Student: The target is a PepSY domain-containing protein from Rhodocyclaceae.

Target sequence: MKLHHLIVAASSVLMGTAAFAGPTCTETPESSWMPQTTMLRKLVDAGYTLERFQVTKGNCYELYGTDKDGNKVEIYHNPVDGSVVESKTKTKTKKS

Starting nanobody, numbered sequentially: QLQLQESGPGLVKPSETLSLTCTVSGGSISSGYYVWGWIRQPPGKGLEWIGHIFAVGFAIYNPSLENRVTISVDTSKNQFSLKLSSVTAADTAVYYCARPGFSRGPRTTVAVRGQGTLVTVSS

A model of the two together, with the target as the first chain:
């Protein structure tokens, strides 16, 4: 019973966060985050081609780039541990 | 409007280090959003991506060059630089600095670039 009420509340929170500024990745201070250079190296080692990288207002490390399969990606990472919070993959719509 | 300008010696002796600087005006490197890159075109050949760098100092290099290349950024001067060590005649090319539009690995789409500077490797 009580677990179902928590799940419903969490679902409502997720709907609210997707609409305006992108996700919230962490509430921790920036002093506790891995350095941006460490995150960038992890992404390169994972096979991403990096075009843009930024810190968001939701305290995310946001990557714009291309995955190893050539798909355009926009990925939000938790800057503390580098875990993926939200990912958008754009299959190429432009014919070669 | 954003402008990029290459500077550095046009003649380099074999085995020495090629060193170029790109000065950015009309925009700021320190934003951290974009990569800033070097490309080259050897005589009679297509463009070759050398590498690019984020303002925080993280660089990504063409694997065929990465053991000889260093790209650096100086945000206080709004500049980034290229050093290519142990040059040979094969490194003779027109060198361009650029802010790529986006990249699919080694293929670089150039959104804004400098006019280019010829560097000749000759004894």
């Amino acid at each position: 019973m009580k677990l179902h009420h928590l799940i419903v509340a969490a679902s409502s929170v997720l709907m609210g966060t997707a609409a305006f500024a992108g996700p919230t990745c962490t509430e921790t201070p920036e002093s506790s985050w891995m350095p941006q250079t460490t995150m960038l190296r992890k992404l390169v080692d994972a096979g991403y081609t990096l075009e843009r990288f930024q810190v968001t207002k939701g305290n995310c490390y946001e990557l714009y780039g291309t995955d190893k399969d050539g798909n355009k990606v926009e990925i939000y990472h938790n800057p503390v541990d580098g875990s993926v919070v939200e990912s958008k993959t754009k299959t190429k719509t432009k014919k070669s | 409007q954003l402008q990029l300008q290459e500077s550095g010696p046009g003649l380099v002796k074999p085995s020495e280090t090629l060193s170029l600087t790109c000065t950015v005006s009309g925009g700021s490197i320190s934003s951290g959003y974009y990569v800033w890159g070097w490309i080259r075109q050897p005589p009679g050949k297509g463009l070759e991506w050398i590498g690019h760098i984020f303002a925080v100092g993280f660089a990504i290099y063409n694997p065929s060059l990465e053991n000889r290349v260093t790209i650096s950024v100086d945000t206080s001067k709004n500049q980034f630089s290229l050093k290519l060590s142990s040059v040979t005649a094969a490194d003779t090319a027109v060198y361009y600095c650029a802010r790529p539009g986006f990249s699919r690995g080694p293929r670089t789409t150039v959104a804004v670039r400098g006019q280019g500077t010829l560097v000749t490797v000759s004894s």

All structures and binding changes here are computed predictions, not observations.

How does the binder replacement Pro106Gly fare?

Tutor: It ranks higher, and this variant becomes the incumbent, the design to beat. The start has no reliable pose, whereas Gly106 in CDR3 now lies lightly against target Thr66 and Gly70. Proline restricts the backbone, so glycine may let the loop settle onto these strands.

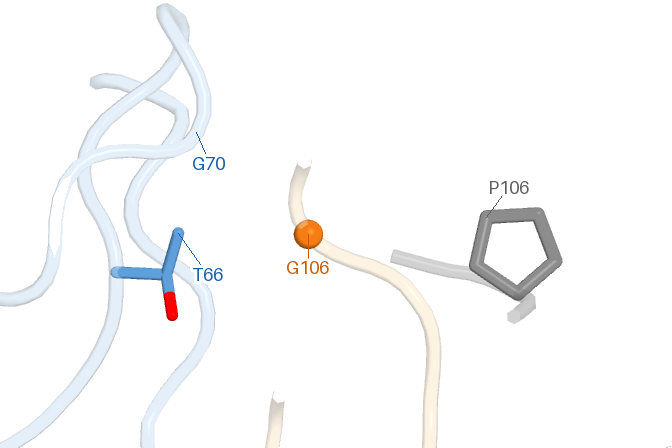
Pro106Gly near target Thr66 and Gly70, with the old binder overlaid on the new pose, the old residue gray, the new orange and the target blue. The close-ups each come from a single predicted structure, whose polar contacts are dashed; the description keeps to bonds found in a majority of the models.

Student: What about Phe102Tyr, Ser103Pro and Arg104Lys in CDR3?

Tutor: This variant ranks far lower and cannot be placed confidently. In the incumbent, Phe102 rests against target Thr49 and Glu51, Ser103 grazes target Thr66 and Gly70, and Arg104 hydrogen-bonds to the backbone of target Lys90 and Thr91. Any of the replacements could disturb that arrangement.

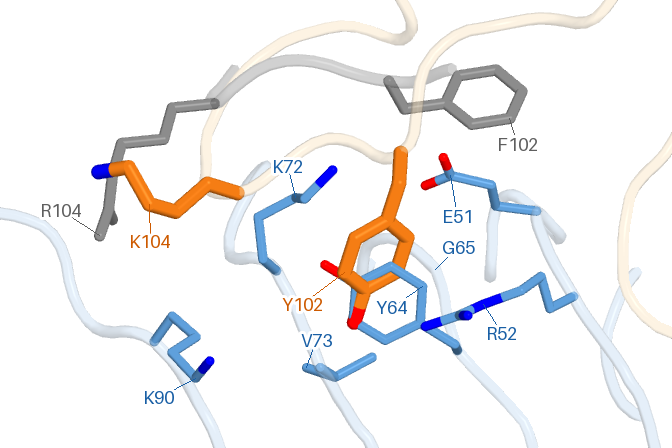
Arg104Lys and Phe102Tyr on the earlier pose, near target Glu51, Lys72 and Lys90.

Student: And Phe102Tyr alone?

Tutor: It is computed to be strongly unfavorable, again without a reliable pose. Tyrosine adds only a hydroxyl, so the site by target Thr49 and Glu51 may lack room or a hydrogen-bond partner for it.

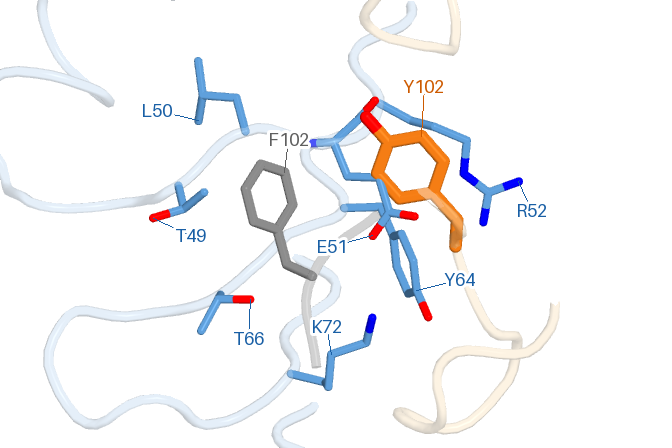
Phe102Tyr on the earlier pose, near target Thr49, Leu50 and Glu51.

Student: What do Gly32Tyr, Val56Thr and Ala59Ser do?

Tutor: Together they rank far lower, leaving the pose uncertain. Gly32 in CDR1 and Ala59 in CDR2 have no steady contacts in the incumbent, and Val56 only brushes the target helix, so lost contacts explain little.

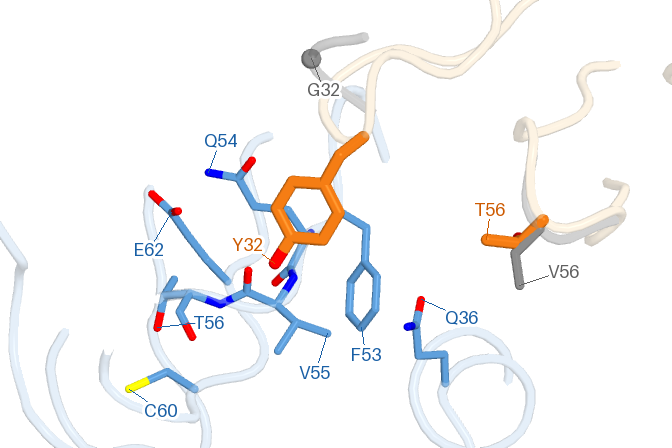
Gly32Tyr and Val56Thr on the earlier pose, near target Gln36, Phe53 and Gln54.

Student: How about Gly32Arg?

Tutor: It also ranks far lower, with no dependable placement. Since Gly32 has no steady contact to lose, its value probably lies in its small size or the backbone shapes it allows.

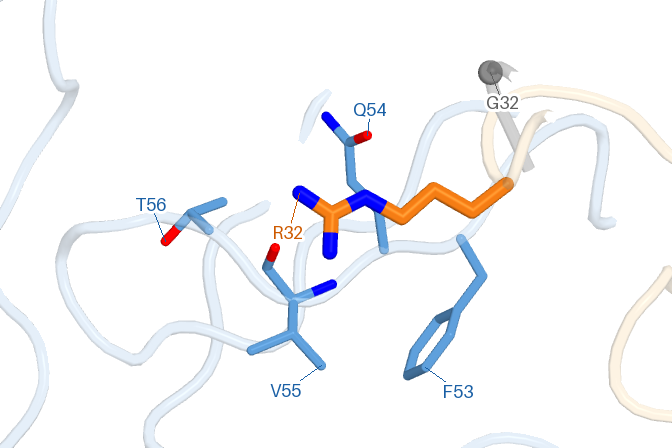
Gly32Arg on the earlier pose, near target Phe53 and Gln54.

Student: What comes of Tyr33Arg, Phe102Trp and Gly106Asp?

Tutor: The variant ranks lower. Arg33 in CDR1 keeps tyrosine's backbone hydrogen bond with target Phe53, and Trp102 adds contact with target Leu50. However, Asp106 loses touch with the target, and neighboring Gly105 loses its backbone bond with target Gly70. A shifted CDR3 may outweigh the added packing.

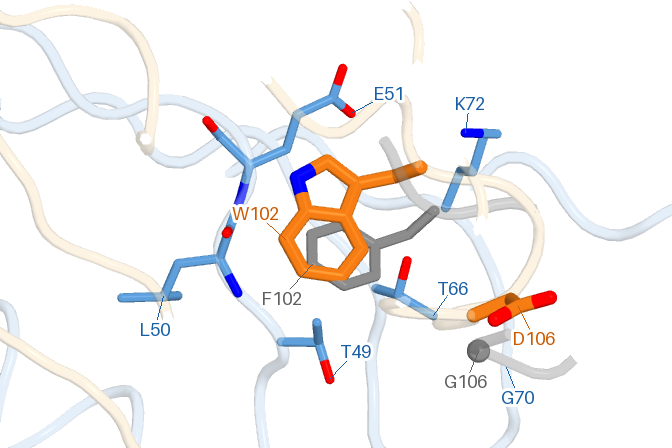
Phe102Trp and Gly106Asp with target Thr49, Leu50, Glu51 and Gly70.

Student: And Phe102Ser?

Tutor: It is computed to be unfavorable, and the pose becomes uncertain. Serine presumably cannot cover target Thr49 and Glu51 as the ring does. Taken with the tyrosine result, this suggests a site suited to a nonpolar ring.

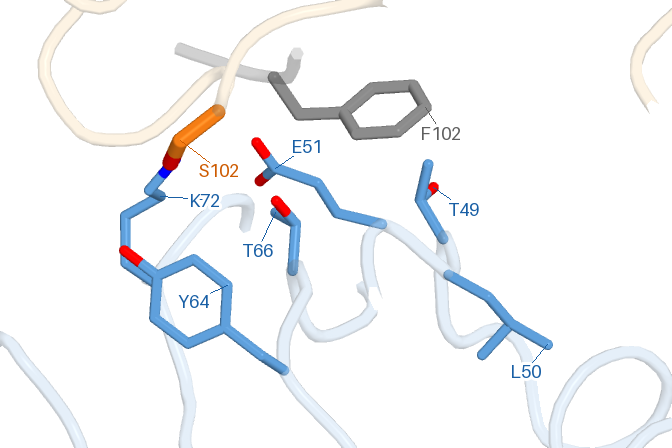
Phe102Ser on the earlier pose, near target Thr49 and Glu51.

Student: What about Tyr33His, Phe58Arg and Gly106Pro?

Tutor: They rank far lower, with no trustworthy pose. The incumbent's Phe58, in CDR2, lies along target helix residues Thr37, Leu40, Arg41 and Val44. Arginine would bring charge to that partly nonpolar patch, close to another arginine, but the returning proline or His33 could also be responsible.

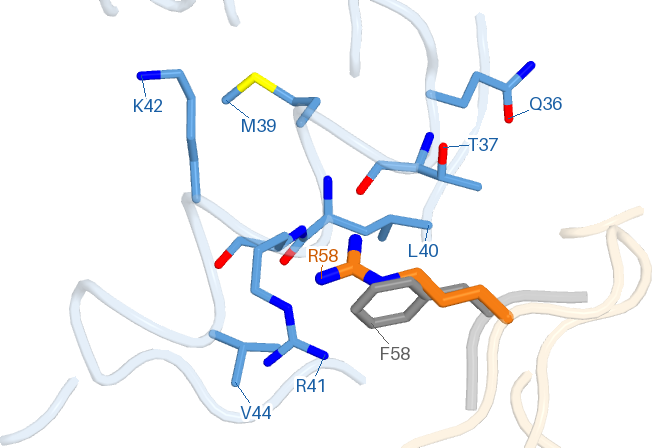
Phe58Arg on the earlier pose, near target Leu40, Arg41 and Val44.

Student: How do Tyr33Gly, Val35Ala and Arg104Ser fare?

Tutor: This variant ranks far higher and becomes the incumbent. The smaller residues give up packing against target Gln54, Glu51, Thr91 and Lys92, yet Gly33 and Ala35 retain their backbone bonds with target Phe53 and Glu51. Binder Gly32 also gains a backbone hydrogen bond to target Arg52. CDR1 may now fit the target strand better, though no single replacement can take the credit.

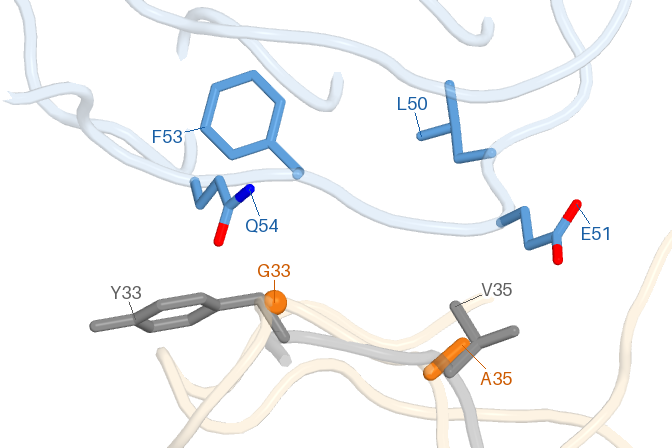
Tyr33Gly and Val35Ala with target Glu51, Phe53 and Gln54.

Student: What does Ala35Val do?

Tutor: It ranks about the same, so the incumbent stays. Valine keeps the backbone bond and adds packing against target Glu51, while binder Phe54 loses contact with that residue. These effects may cancel.

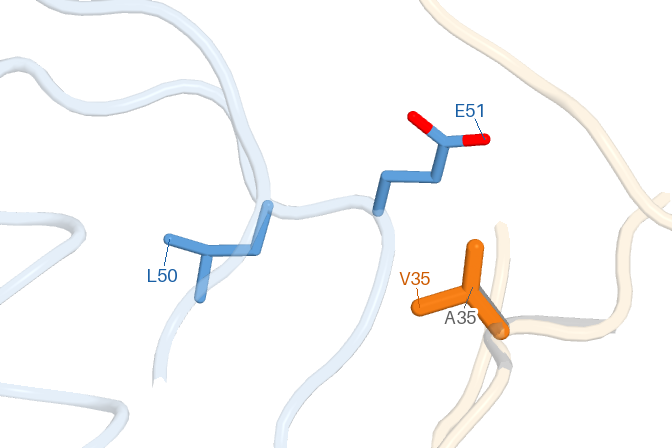
Ala35Val with target Leu50 and Glu51.

Student: And Ala35Val with His52Phe and Ser104Tyr?

Tutor: That combination is computed to be favorable and is carried forward as the incumbent. Where Ser104 only grazes target Gly70 and Lys72, Tyr104 lies against target Lys72, Thr91 and Lys92. A ring can rest along the hydrocarbon part of lysine, which may explain the gain. In CDR2, Phe52 loses histidine's faint contact with target Leu50, but could help indirectly.

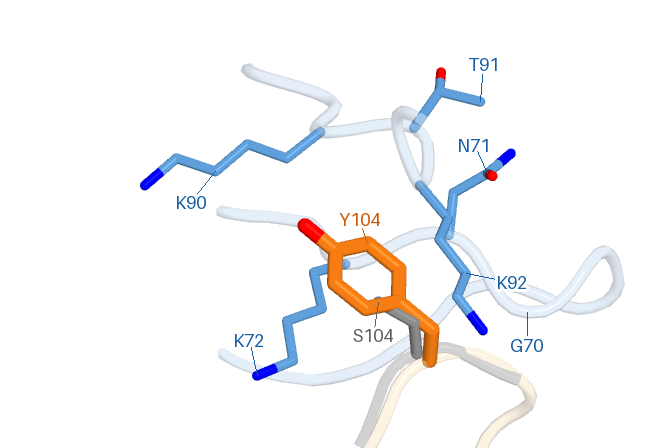
Ser104Tyr with target Lys72, Thr91 and Lys92.

Student: What about Gly33Ser, Ile60Phe and Tyr104Ser?

Tutor: The variant ranks far lower. Ser33 adds a hydrogen bond to target Arg52, and Phe60 in CDR2 meets target Val44 and Leu50 as isoleucine does. Ser104, however, keeps only target Lys92. Losing the ring may matter, and an extra hydrogen bond is no guarantee of improvement.

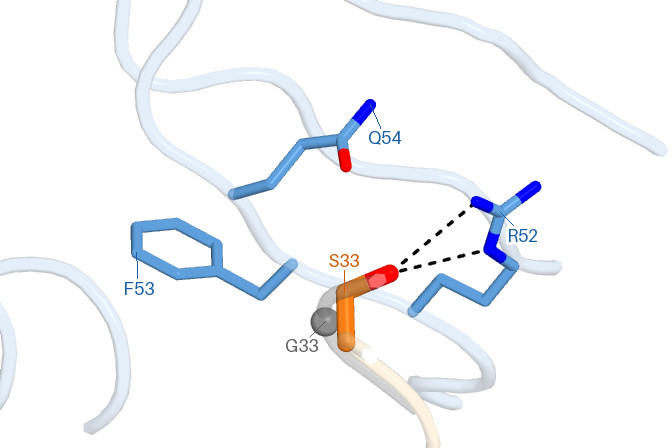
Gly33Ser with target Arg52, Phe53 and Gln54.

Student: How do Gly33Tyr, Ile60Tyr and Tyr104Arg compare?

Tutor: They rank lower. Tyr33 reaches target Gln54 and Tyr60 hydrogen-bonds to the backbone of target Leu50, but Arg104 retains only target Thr91. Its positive charge may suit the nearby lysines poorly.

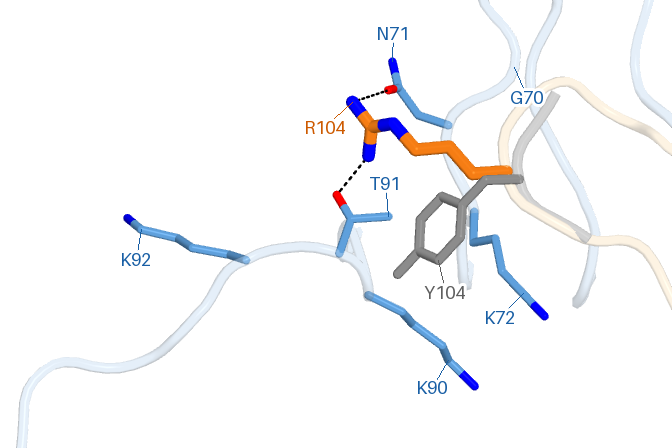
Tyr104Arg with target Lys72, Thr91 and Lys92.

Student: What happens with Tyr34Glu, Phe102Lys and Gly106His?

Tutor: These are computed to be strongly unfavorable. In CDR1, Tyr34's packing against target Arg52 dwindles to a light touch, despite glutamate's complementary charge. Lys102 merely brushes target Glu51, losing the ring's packing and the backbone bond to target Lys72, while His106 makes no steady contact. Aromatic coverage seems more useful here than opposite charges.

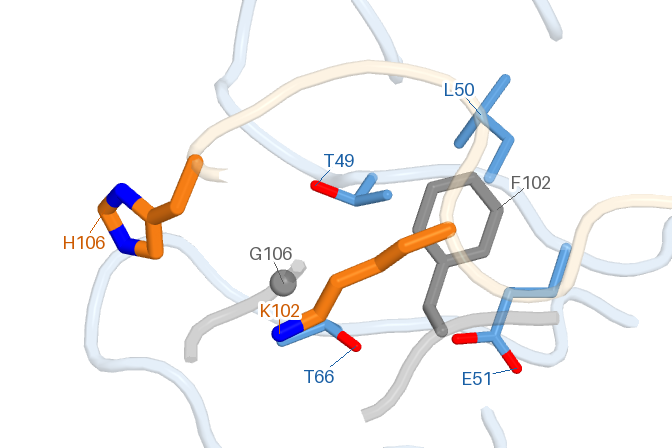
Phe102Lys and Gly106His with target Thr49, Glu51 and Thr66.

Student: And Gly33Tyr, Ile60Tyr and Val110Ala?

Tutor: This variant ranks far lower. The tyrosines add the same contacts as before, and CDR3 position 110 has no steady contact either way. Despite some gains elsewhere, Gly32 loses its bond to target Arg52, and Phe102 leaves target Thr49 and Leu50. The loops may be seated less well.

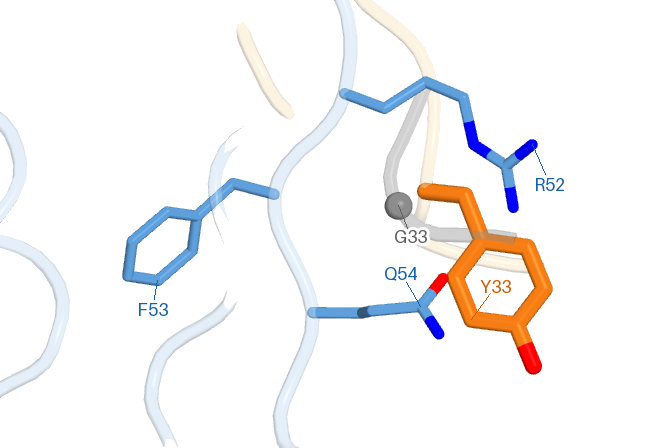
Gly33Tyr with target Arg52, Phe53 and Gln54.

Student: What of Gly32Tyr, Phe58Val and Pro100Lys?

Tutor: They rank far lower and yield no reliable pose. Valine would cover less of the target helix than Phe58, and tyrosine could disturb Gly32's bond to target Arg52. Pro100 only skims target Glu51 but may shape CDR3. Their effects cannot be separated.

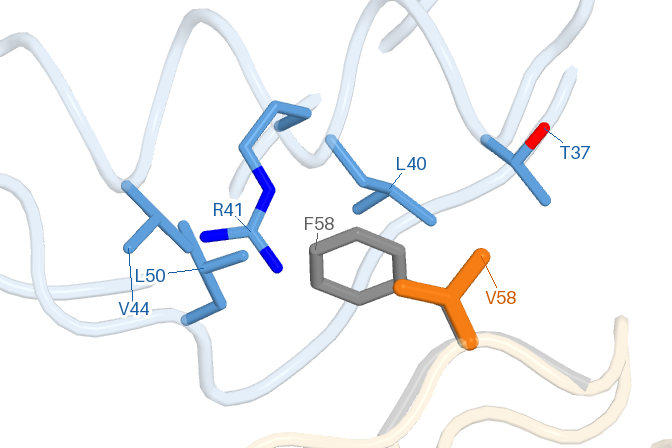
Phe58Val on the earlier pose, near target Thr37, Leu40, Arg41 and Val44.

Student: How about Val56Ile, Phe58Tyr and Tyr104Arg?

Tutor: The set is computed to be unfavorable. Ile56 meets target Gln36 more fully than valine, but Tyr58 loses target Val44. Arg104 trades the ring's packing for hydrogen bonds to target Asn71 and the Thr91 backbone, possibly a poor exchange.

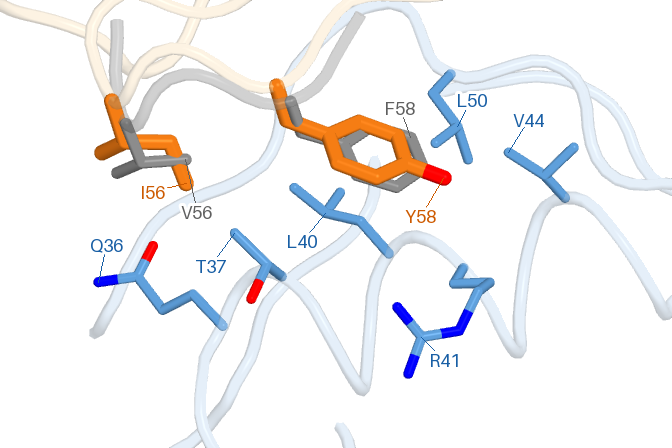
Phe58Tyr and Val56Ile with target Gln36, Leu40 and Val44.

Student: What do Gly32Asn, Ser103Ala and Gly106Asn give?

Tutor: A variant that ranks far lower. Asn32 keeps the backbone bond to target Arg52, but Ala103 and Asn106 lose their light contacts around target Thr66. Phe102 also leaves target Thr49 and Leu50, and Tyr104 leaves target Thr91, suggesting that small loop residues help position the rings.

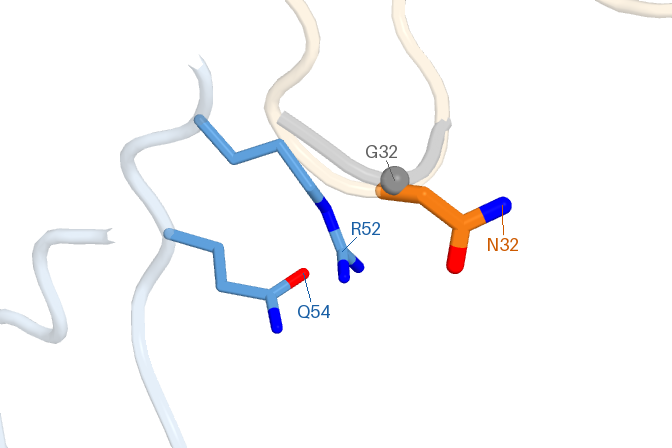
Gly32Asn with target Arg52 and Gln54.

Student: And Phe58Ser, Tyr104Asp and Thr108Val?

Tutor: They are computed to be strongly unfavorable, with no dependable pose. Thr108 in CDR3 has no steady contact, so the likelier cause is removing the rings that cover the target helix and the surface around target Lys72 and Lys92.

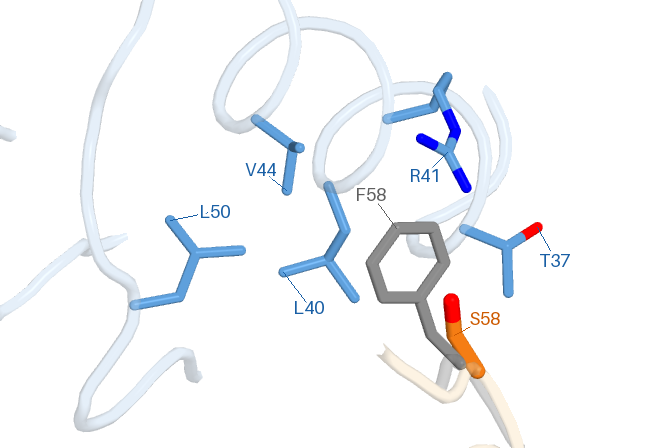
Phe58Ser on the earlier pose, near target Leu40, Arg41 and Val44.

Student: Which design ranks highest overall?

Tutor: The incumbent carrying Tyr33Gly, His52Phe, Arg104Tyr and Pro106Gly, with position 35 back to valine. It ranks far higher than the start and has a confidently predicted interface.

Its sequence: QLQLQESGPGLVKPSETLSLTCTVSGGSISSGGYVWGWIRQPPGKGLEWIGFIFAVGFAIYNPSLENRVTISVDTSKNQFSLKLSSVTAADTAVYYCARPGFSYGGRTTVAVRGQGTLVTVSS

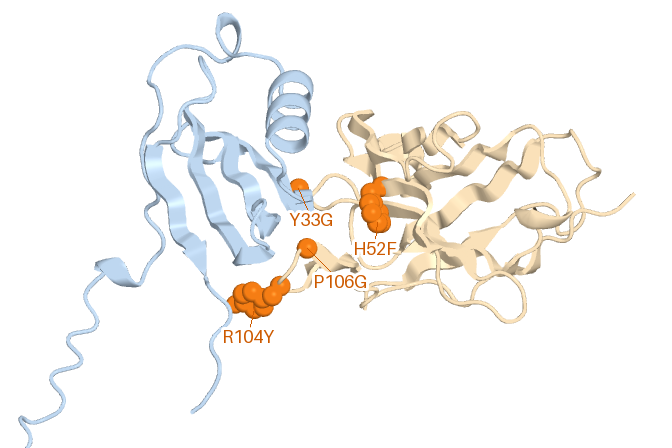
The final complex, with the target pale blue, the binder pale orange and side chains that differ from the start as orange spheres.

Student: What does this target want from a binder?

Tutor: The predictions favor backbone pairing with a target strand, flanked by aromatic packing. In CDR1, Gly33 and Val35 pair with target Phe53 and Glu51, while Gly32 and Tyr34 engage target Arg52. Alanine serves about as well at 35.

In CDR2, nonpolar Phe54, Phe58 and Ile60 cover the patch around target Leu40, Val44 and Leu50. In CDR3, the favored residues are Phe102 against target Thr49 to Glu51 and Tyr104 against target Lys72, Thr91 and Lys92, followed by Gly105, bonded to the backbone of target Gly70, and a flexible Gly106.

Single replacements argue against proline at binder position 106, arginine at 32, and tyrosine or serine at 102. Combined replacements suggest, less certainly, avoiding larger residues at 33 and keeping Phe58 and Tyr104.